Substitutions in a minibinder against a PemK/MazF family toxin

The target was a type II toxin-antitoxin system PemK/MazF family toxin from the Terrabacteria group.

Target sequence: MSIDIGGVYRVDFPNRGGGELYGPHYAVVLSDIDPGDHTLLVAPITSKKPGRKYRGGITLNTHKYQHHPRYDKCFVYIRKIQEVDSKRLTFDKVPRLSSDGQPLYDRNGRNLFYKKYTKIYQLDDTDLALLRNKIKQVIPFDW

Starting binder, 78 residues: MKPTIKQLQIRLAFAIFRFQQTKENFKAKIDFAKDNGSSKEEYIAIKKETMKKLKRIQERMIDLMDQIIEAKKAKRNQ

Computed backbone of the complex, before any changes:
Amino acid sequence: MSIDIGGVYRVDFPNRGGGELYGPHYAVVLSDIDPGDHTLLVAPITSKKPGRKYRGGITLNTHKYQHHPRYDKCFVYIRKIQEVDSKRLTFDKVPRLSSDGQPLYDRNGRNLFYKKYTKIYQLDDTDLALLRNKIKQVIPFDW
Amino acid sequence: MKPTIKQLQIRLAFAIFRFQQTKENFKAKIDFAKDNGSSKEEYIAIKKETMKKLKRIQERMIDLMDQIIEAKKAKRNQ
């Protein structure tokens, strides 16, 4: 189970019936996967549309990370940080193989696999520092 | 490749935030259980699982603080 903190992944946010963000979005991973309940902390990303105000987060230059972005800028919503089950992240199932290259099986005869989570891009040190500093501003902890 | 001091500090900040969110989620879980007439055993289970998770996060925070201390020592010896 390998994910990178500061990596951007596709997350299918649950619909909880309110006005909160749901459905597929890119998101920044902020924590390891908890070994006890398989959850992790993510911050959702949305495109910044011209003429709209975005508060409680940081702005990323999409051209820095994407070849043909639809919008020049996107917004990492710190105020909308959620804990999600890791099953919500996009992943490929990769077969586990023996040293001889043969498929491994569980006791029920099913193929063993591991999850390879699909990382879209990685925030650089500059953007990670902006994110950390903004979290400190938005969330009043004794840091 | 080893994380930088800055990266470790960011990871620690996120772990601290997760600790607080877990405490807030506990309160929400208890309130939901009360609203639905849950048994005493259900309250105990919610508390146990929450305490286990808080302990895991706290251990992660301690590990990150130790890594920061060691990284700072290594930088001074350069």

All structures and effects on binding described here were computed, and none was measured by experiment.

The first mutant combined I10S and R56P. In the binder's first helix, Ile10 had packed against the target's Leu128, Ala129 and Arg132; in its second, Arg56 had formed a salt bridge with the target's Asp34 and rested on Pro35. The mutant was predicted to engage the target far less tightly than the baseline, the best design so far. No reliable complex emerged. Serine offers little hydrophobic surface and proline disrupts helices, so either could have been responsible.

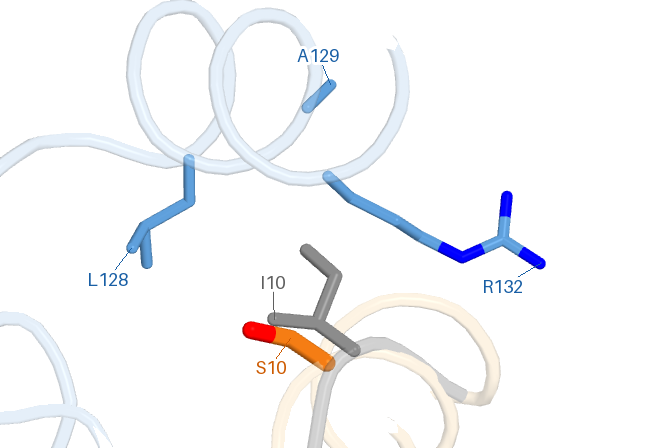
I10S overlaid on the baseline pose near target Leu128, Ala129 and Arg132, with the old side chain gray, the new one orange and target residues blue. Only one of the repeated predictions is pictured each time, with dashes for its possible hydrogen bonds; a bond that most other predictions lack is treated as absent in the text.

R56A changed only the arginine that reached target Asp34 and Pro35. Predicted binding was severely impaired, and the binder had no dependable placement. Since alanine suits a helix, the missing side-chain contacts were the likelier cause.

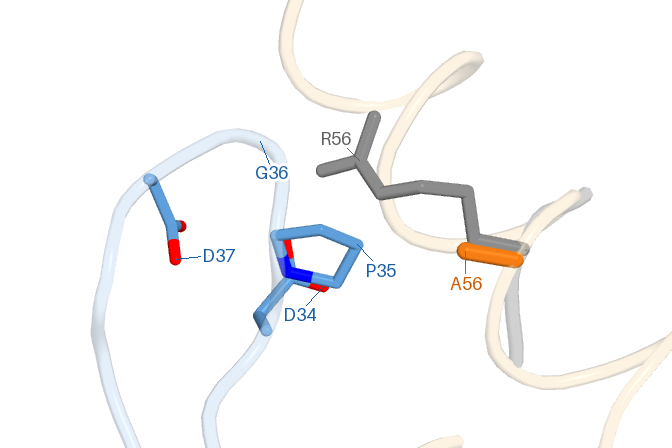
R56A overlaid on the baseline pose beside target Asp34, Pro35 and Asp37.

A13R and R18K came together in the first helix. Ala13 had touched target Trp143, while Arg18 had hydrogen-bonded to Ser31, Thr39 and the Asp32 backbone, packed on Leu41 and formed a salt bridge with Glu83. According to the prediction, the pair made the binder much worse at holding the target. With no credible pose, crowding at position 13 could not be separated from lost hydrogen bonds at 18.

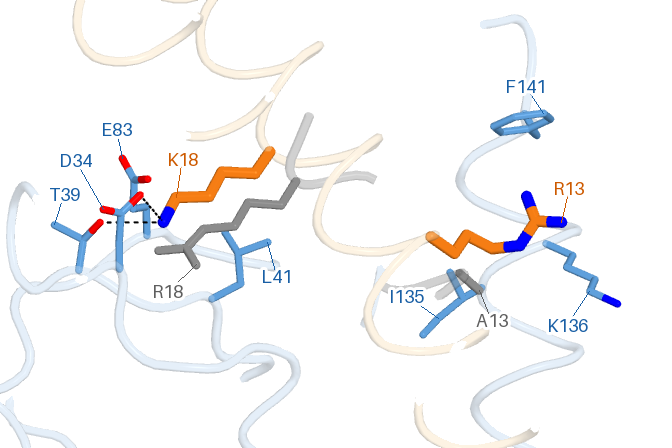
R18K and A13R with target Thr39, Leu41, Glu83 and Phe141.

F17Y was paired with R56L, which again replaced the partner of target Asp34. Phe17 had sat among the target's Leu41, Ile81, Ile139 and Phe141. The computed effect was strongly unfavorable, and the docking was uncertain. A hydroxyl may fit poorly among those nonpolar residues, but losing Arg56 could have been enough.

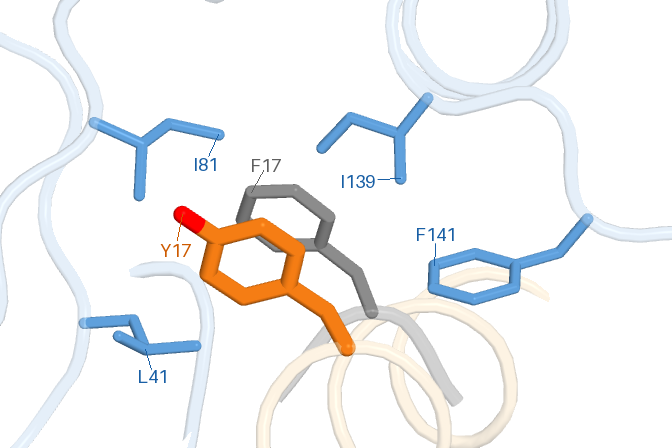
F17Y among target Leu41, Ile81, Ile139 and Phe141.

R60E reversed the charge of a second-helix residue that had formed a salt bridge with target Asp32. In the model this was a major setback, leaving no convincing complex. The glutamate was probably repelled by the target's acidic loop.

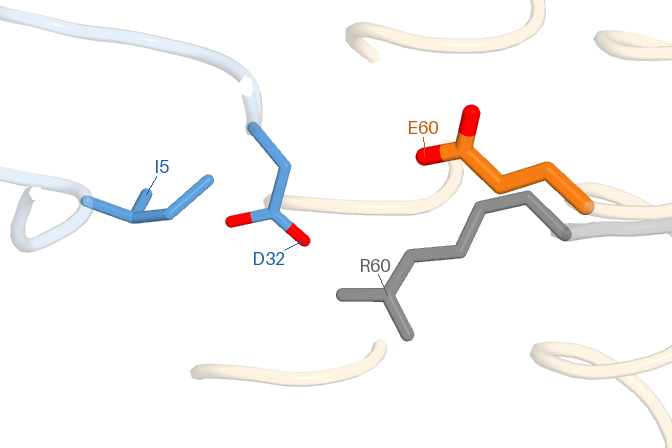
R60E near target Ile5 and Asp32.

R18H replaced the arginine that had bonded to target Ser31, Asp32, Thr39 and Glu83. Predicted binding went up sharply, and the mutant became the baseline. His18 packed on Leu41 and hydrogen-bonded to Glu83. Having fewer contacts did not explain the gain, though a compact ring may fit here with less strain than a long, charged chain.

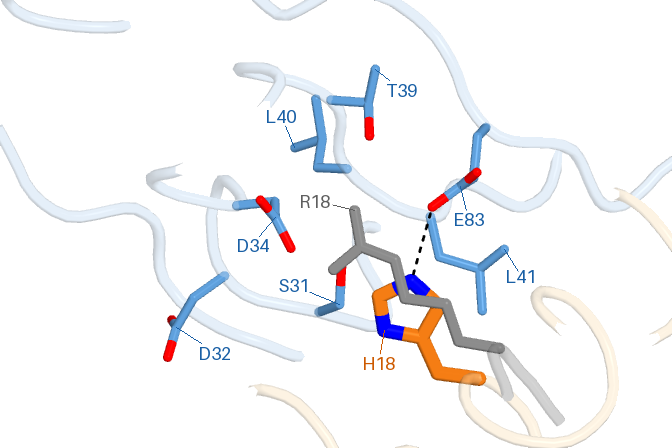
R18H with target Ser31, Thr39, Leu41 and Glu83.

K53Q altered a second-helix lysine that had formed salt bridges with target Asp37 and Glu83, hydrogen-bonded to Thr39 and packed on Asp34. The mutant was expected to engage the target far less tightly than the baseline and could not be placed reliably. Glutamine can donate hydrogen bonds, so this acidic patch probably needed the charge.

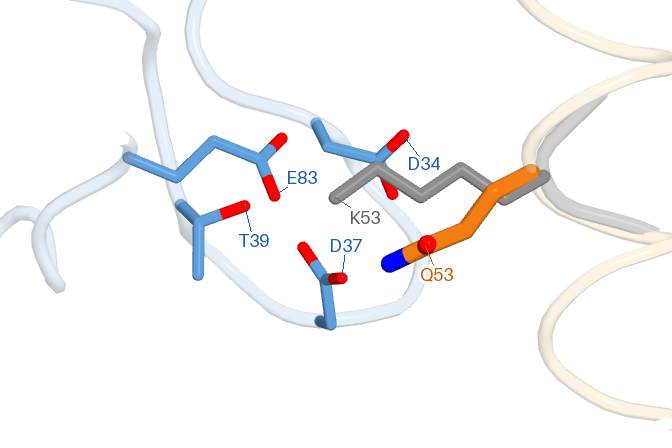
K53Q overlaid on the baseline pose near target Asp34, Asp37, Thr39 and Glu83.

A13T and D31Q both lay in the first helix. In the current baseline Ala13 had touched target Arg132, and the binder's Asp31 had made no lasting contact. Carrying both, the binder was improved in predicted binding and became the baseline. Thr13 hydrogen-bonded to Arg132 and packed on it and Trp143, while Gln31 also lacked a steady partner. Binder Ile10 gained contact with Arg132, Phe14 lost it, and Phe17 left Trp143. The threonine's hydroxyl and methyl offered a plausible explanation, but neither substitution was tested alone.

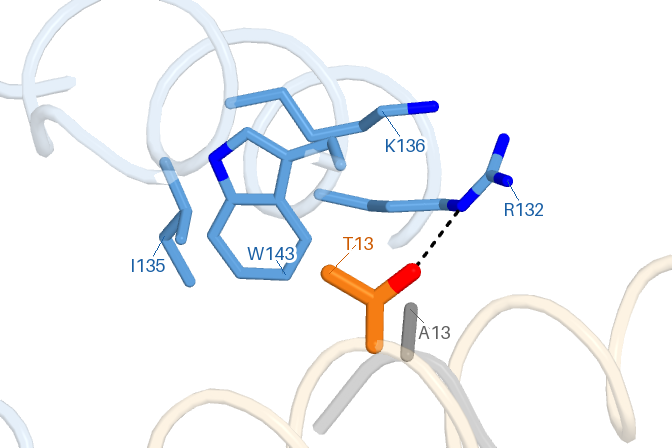
A13T beside target Arg132 and Trp143.

F17L replaced the ring that by then lay against target Leu41, Ile81 and Ile139. The prediction had this binder holding the target better, so the substitution was carried forward. Leu17 kept those partners and added Ile135, and binder His18 came to pack on target Ser31. A smaller aliphatic side chain may have let the helix settle more snugly.

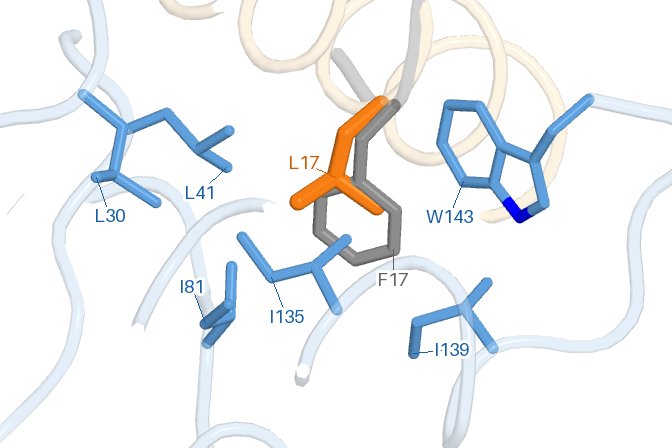
F17L among target Leu41, Ile81, Ile135 and Ile139.

I16V shortened a first-helix residue that had packed on target Phe141 and Trp143. Its computed effect was essentially null, and the baseline stood. Valine reached both rings, suggesting that the extra carbon contributed little.

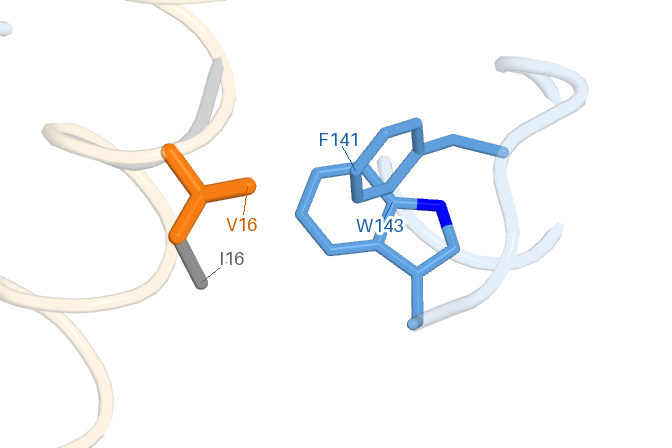
I16V against target Phe141 and Trp143.

R56T put a short polar residue in place of the arginine on target Asp34 and Pro35. This was a predicted setback. Thr56 made no persistent contact, presumably being too short to reach the loop.

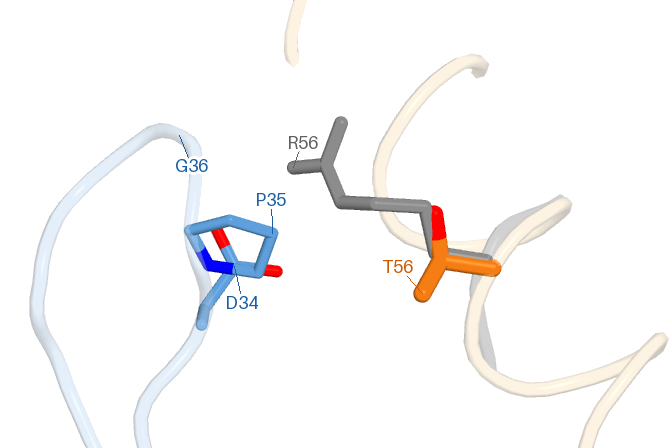
R56T near target Asp34 and Pro35.

F14W enlarged a first-helix ring enclosed by the target's Ile5, Leu30, Leu128, Leu131 and Ile135. Modelled binding went down steeply, with no trustworthy pose. The pocket was probably too small for an indole.

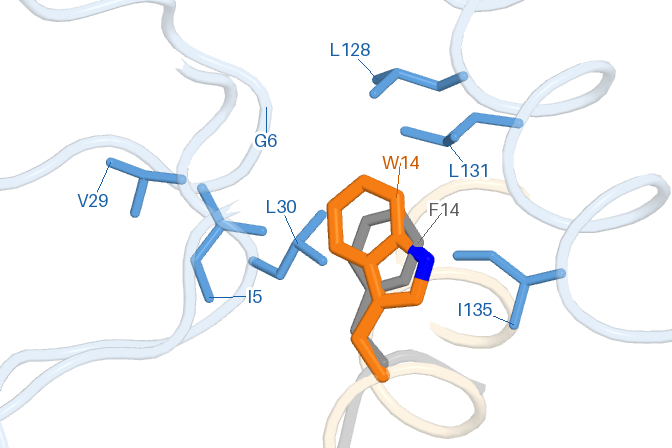
F14W among target Ile5, Leu30, Leu128, Leu131 and Ile135.

L17M exchanged the leucine that had contacted target Leu41, Ile81, Ile135 and Ile139. The mutant was predicted to engage the target about as tightly as the baseline, which was retained. Met17 traded Leu41 for Trp143, suggesting that this site accepted more than one aliphatic shape.

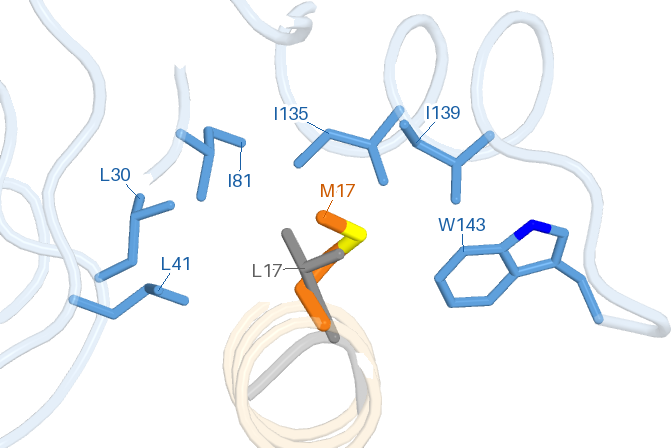
L17M with target Leu41, Ile81, Ile135, Ile139 and Trp143.

F14Y was combined with Q21R, also in the first helix. Phe14 had filled the pocket by target Leu30 and Leu131, and Gln21 had packed on Leu41. With both, the binder was greatly impaired in computed binding. Tyr14 hydrogen-bonded to the Leu128 backbone and touched Arg132 but lost Leu131. Arg21 stayed on Leu41, and binder Gln20 gained a hydrogen bond to the target's Pro140 backbone. A pocket too tight for the hydroxyl would agree with the tryptophan result, although Arg21 could have shared the blame.

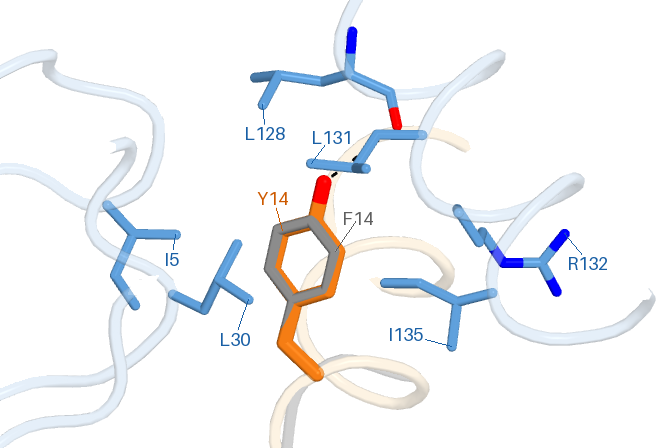
F14Y with target Ile5, Leu30, Leu128, Leu131 and Arg132.

I10V trimmed the residue lying on target Leu128, Ala129 and Arg132. By the prediction, the binder was hardly better or worse at holding the target, and Ile10 was kept. Valine lost only Ala129, apparently a dispensable contact.

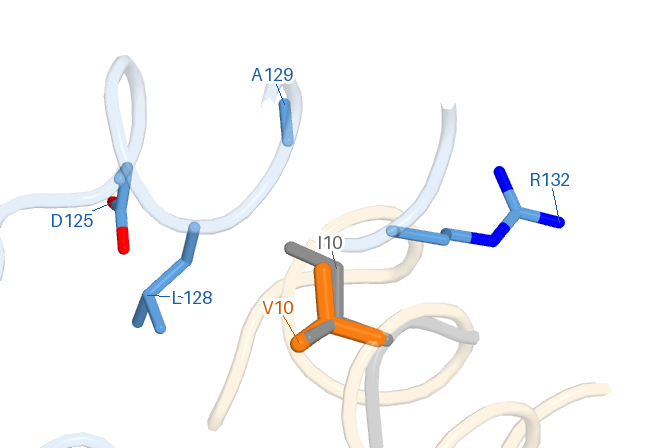
I10V near target Leu128, Ala129 and Arg132.

K6W accompanied I10E early in the first helix. Lys6 had only grazed target Ala129, while Ile10 had covered Leu128, Ala129 and Arg132. The modelled effect was highly unfavorable. Trp6 merely brushed the target, and Glu10 kept only Leu128. Binder Gln7 lost its hydrogen bond and packing with target Asp125, and Phe14 lost Leu128. A charge on the nonpolar patch may have dislodged this end of the helix, though the tryptophan's part was unresolved.

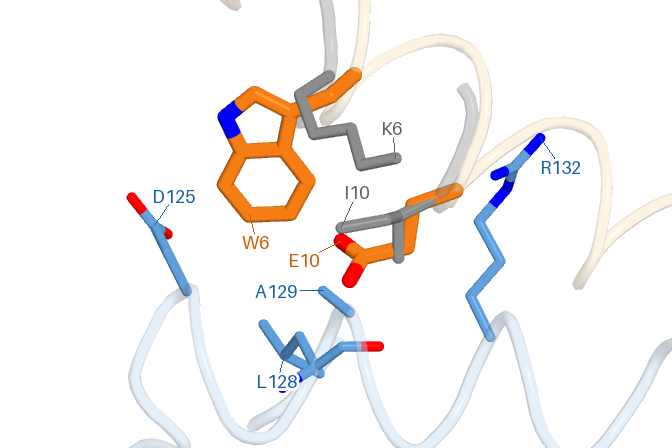
I10E and K6W with target Asp125, Leu128, Ala129 and Arg132.

R56M substituted a long neutral chain for the arginine contacting target Asp34 and Pro35. It amounted to a setback in predicted binding. Met56 preserved the packing on Pro35 but not the salt bridge, and binder Arg11 gained contact with target Ile5. Like the other replacements here, it pointed to a need for positive charge.

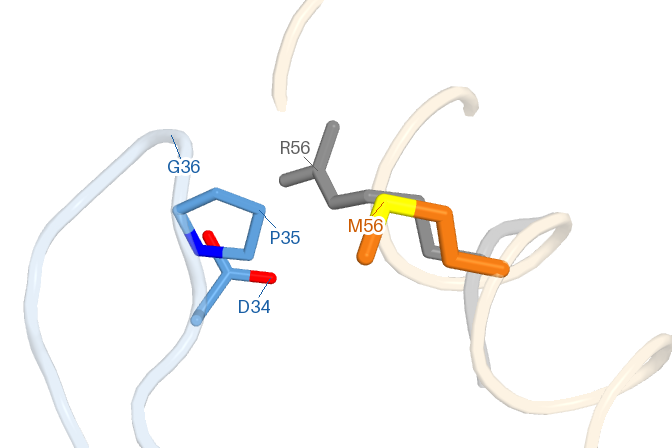
R56M beside target Asp34 and Pro35.

K6E and Q9M changed first-helix residues that had only skimmed target Ala129 and Arg132, respectively. Expected binding roughly stayed put, as did the baseline. Glu6 remained marginal, while Met9 packed on Arg132 and made a backbone hydrogen bond with it. These contacts were perhaps too peripheral to matter.

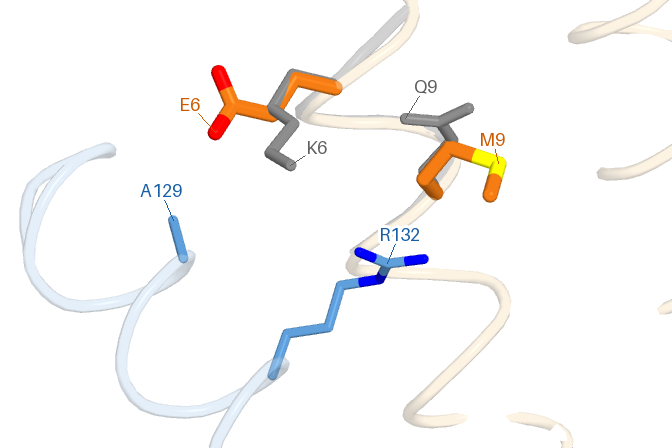
Q9M and K6E near target Ala129 and Arg132.

I16K introduced a charge where isoleucine had rested on target Phe141 and Trp143. The mutant was computed to engage the target about as tightly as the baseline and was not adopted. Lys16 packed on both rings, probably through its aliphatic stem with the amine left in solvent.

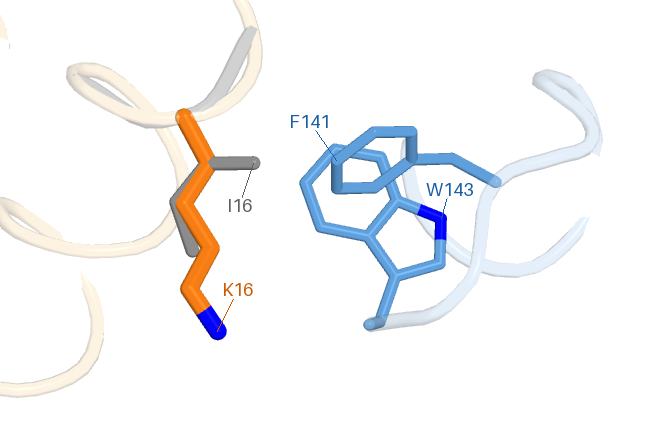
I16K against target Phe141 and Trp143.

The best design overall carried A13T, F17L, R18H and D31Q. It had a confidently modelled interface and far better predicted binding than the starting binder.

Final sequence: MKPTIKQLQIRLTFAILHFQQTKENFKAKIQFAKDNGSSKEEYIAIKKETMKKLKRIQERMIDLMDQIIEAKKAKRNQ

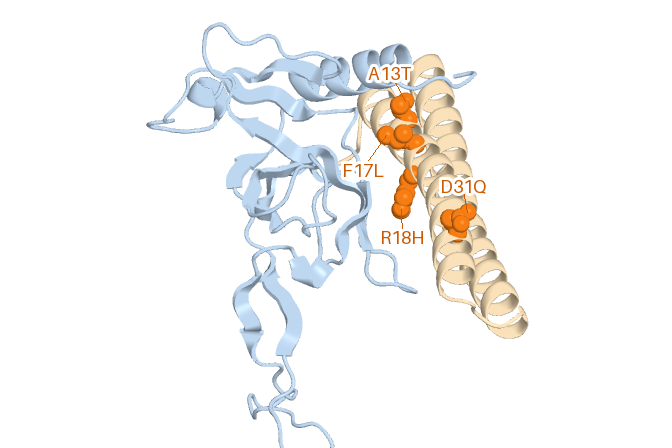
The whole final complex, with the target pale blue, the binder pale orange and the side chains that differ from the start as orange spheres.

For this target, the predictions favored a hydrophobic core on the binder's first helix and positive charges on its second. The core was best served by phenylalanine at 14, in the pocket lined by target Leu30, Leu131 and Ile135, leucine or methionine at 17, and isoleucine or valine at 10. Histidine was strongly preferred to arginine at 18, facing target Leu41 and Glu83. Thr13 by target Arg132 was favored alongside Gln31, while Gln7 and Asn25 supplied untested hydrogen bonds to target Asp125 and Glu83. The target's acidic surface called for Lys53 against Asp37 and Glu83, and Arg56 against Asp34. Position 16 was tolerant, as were 6 and 9 in one paired change.

The predictions argued against neutralizing 53 or 56, placing an acid at 60, or putting tryptophan at 14. Tyrosine at 14 or 17, serine or glutamate at 10, Trp6, Arg13, Lys18 and Arg21 appeared only in unfavorable double mutants, so they were suspect without being individually ruled out.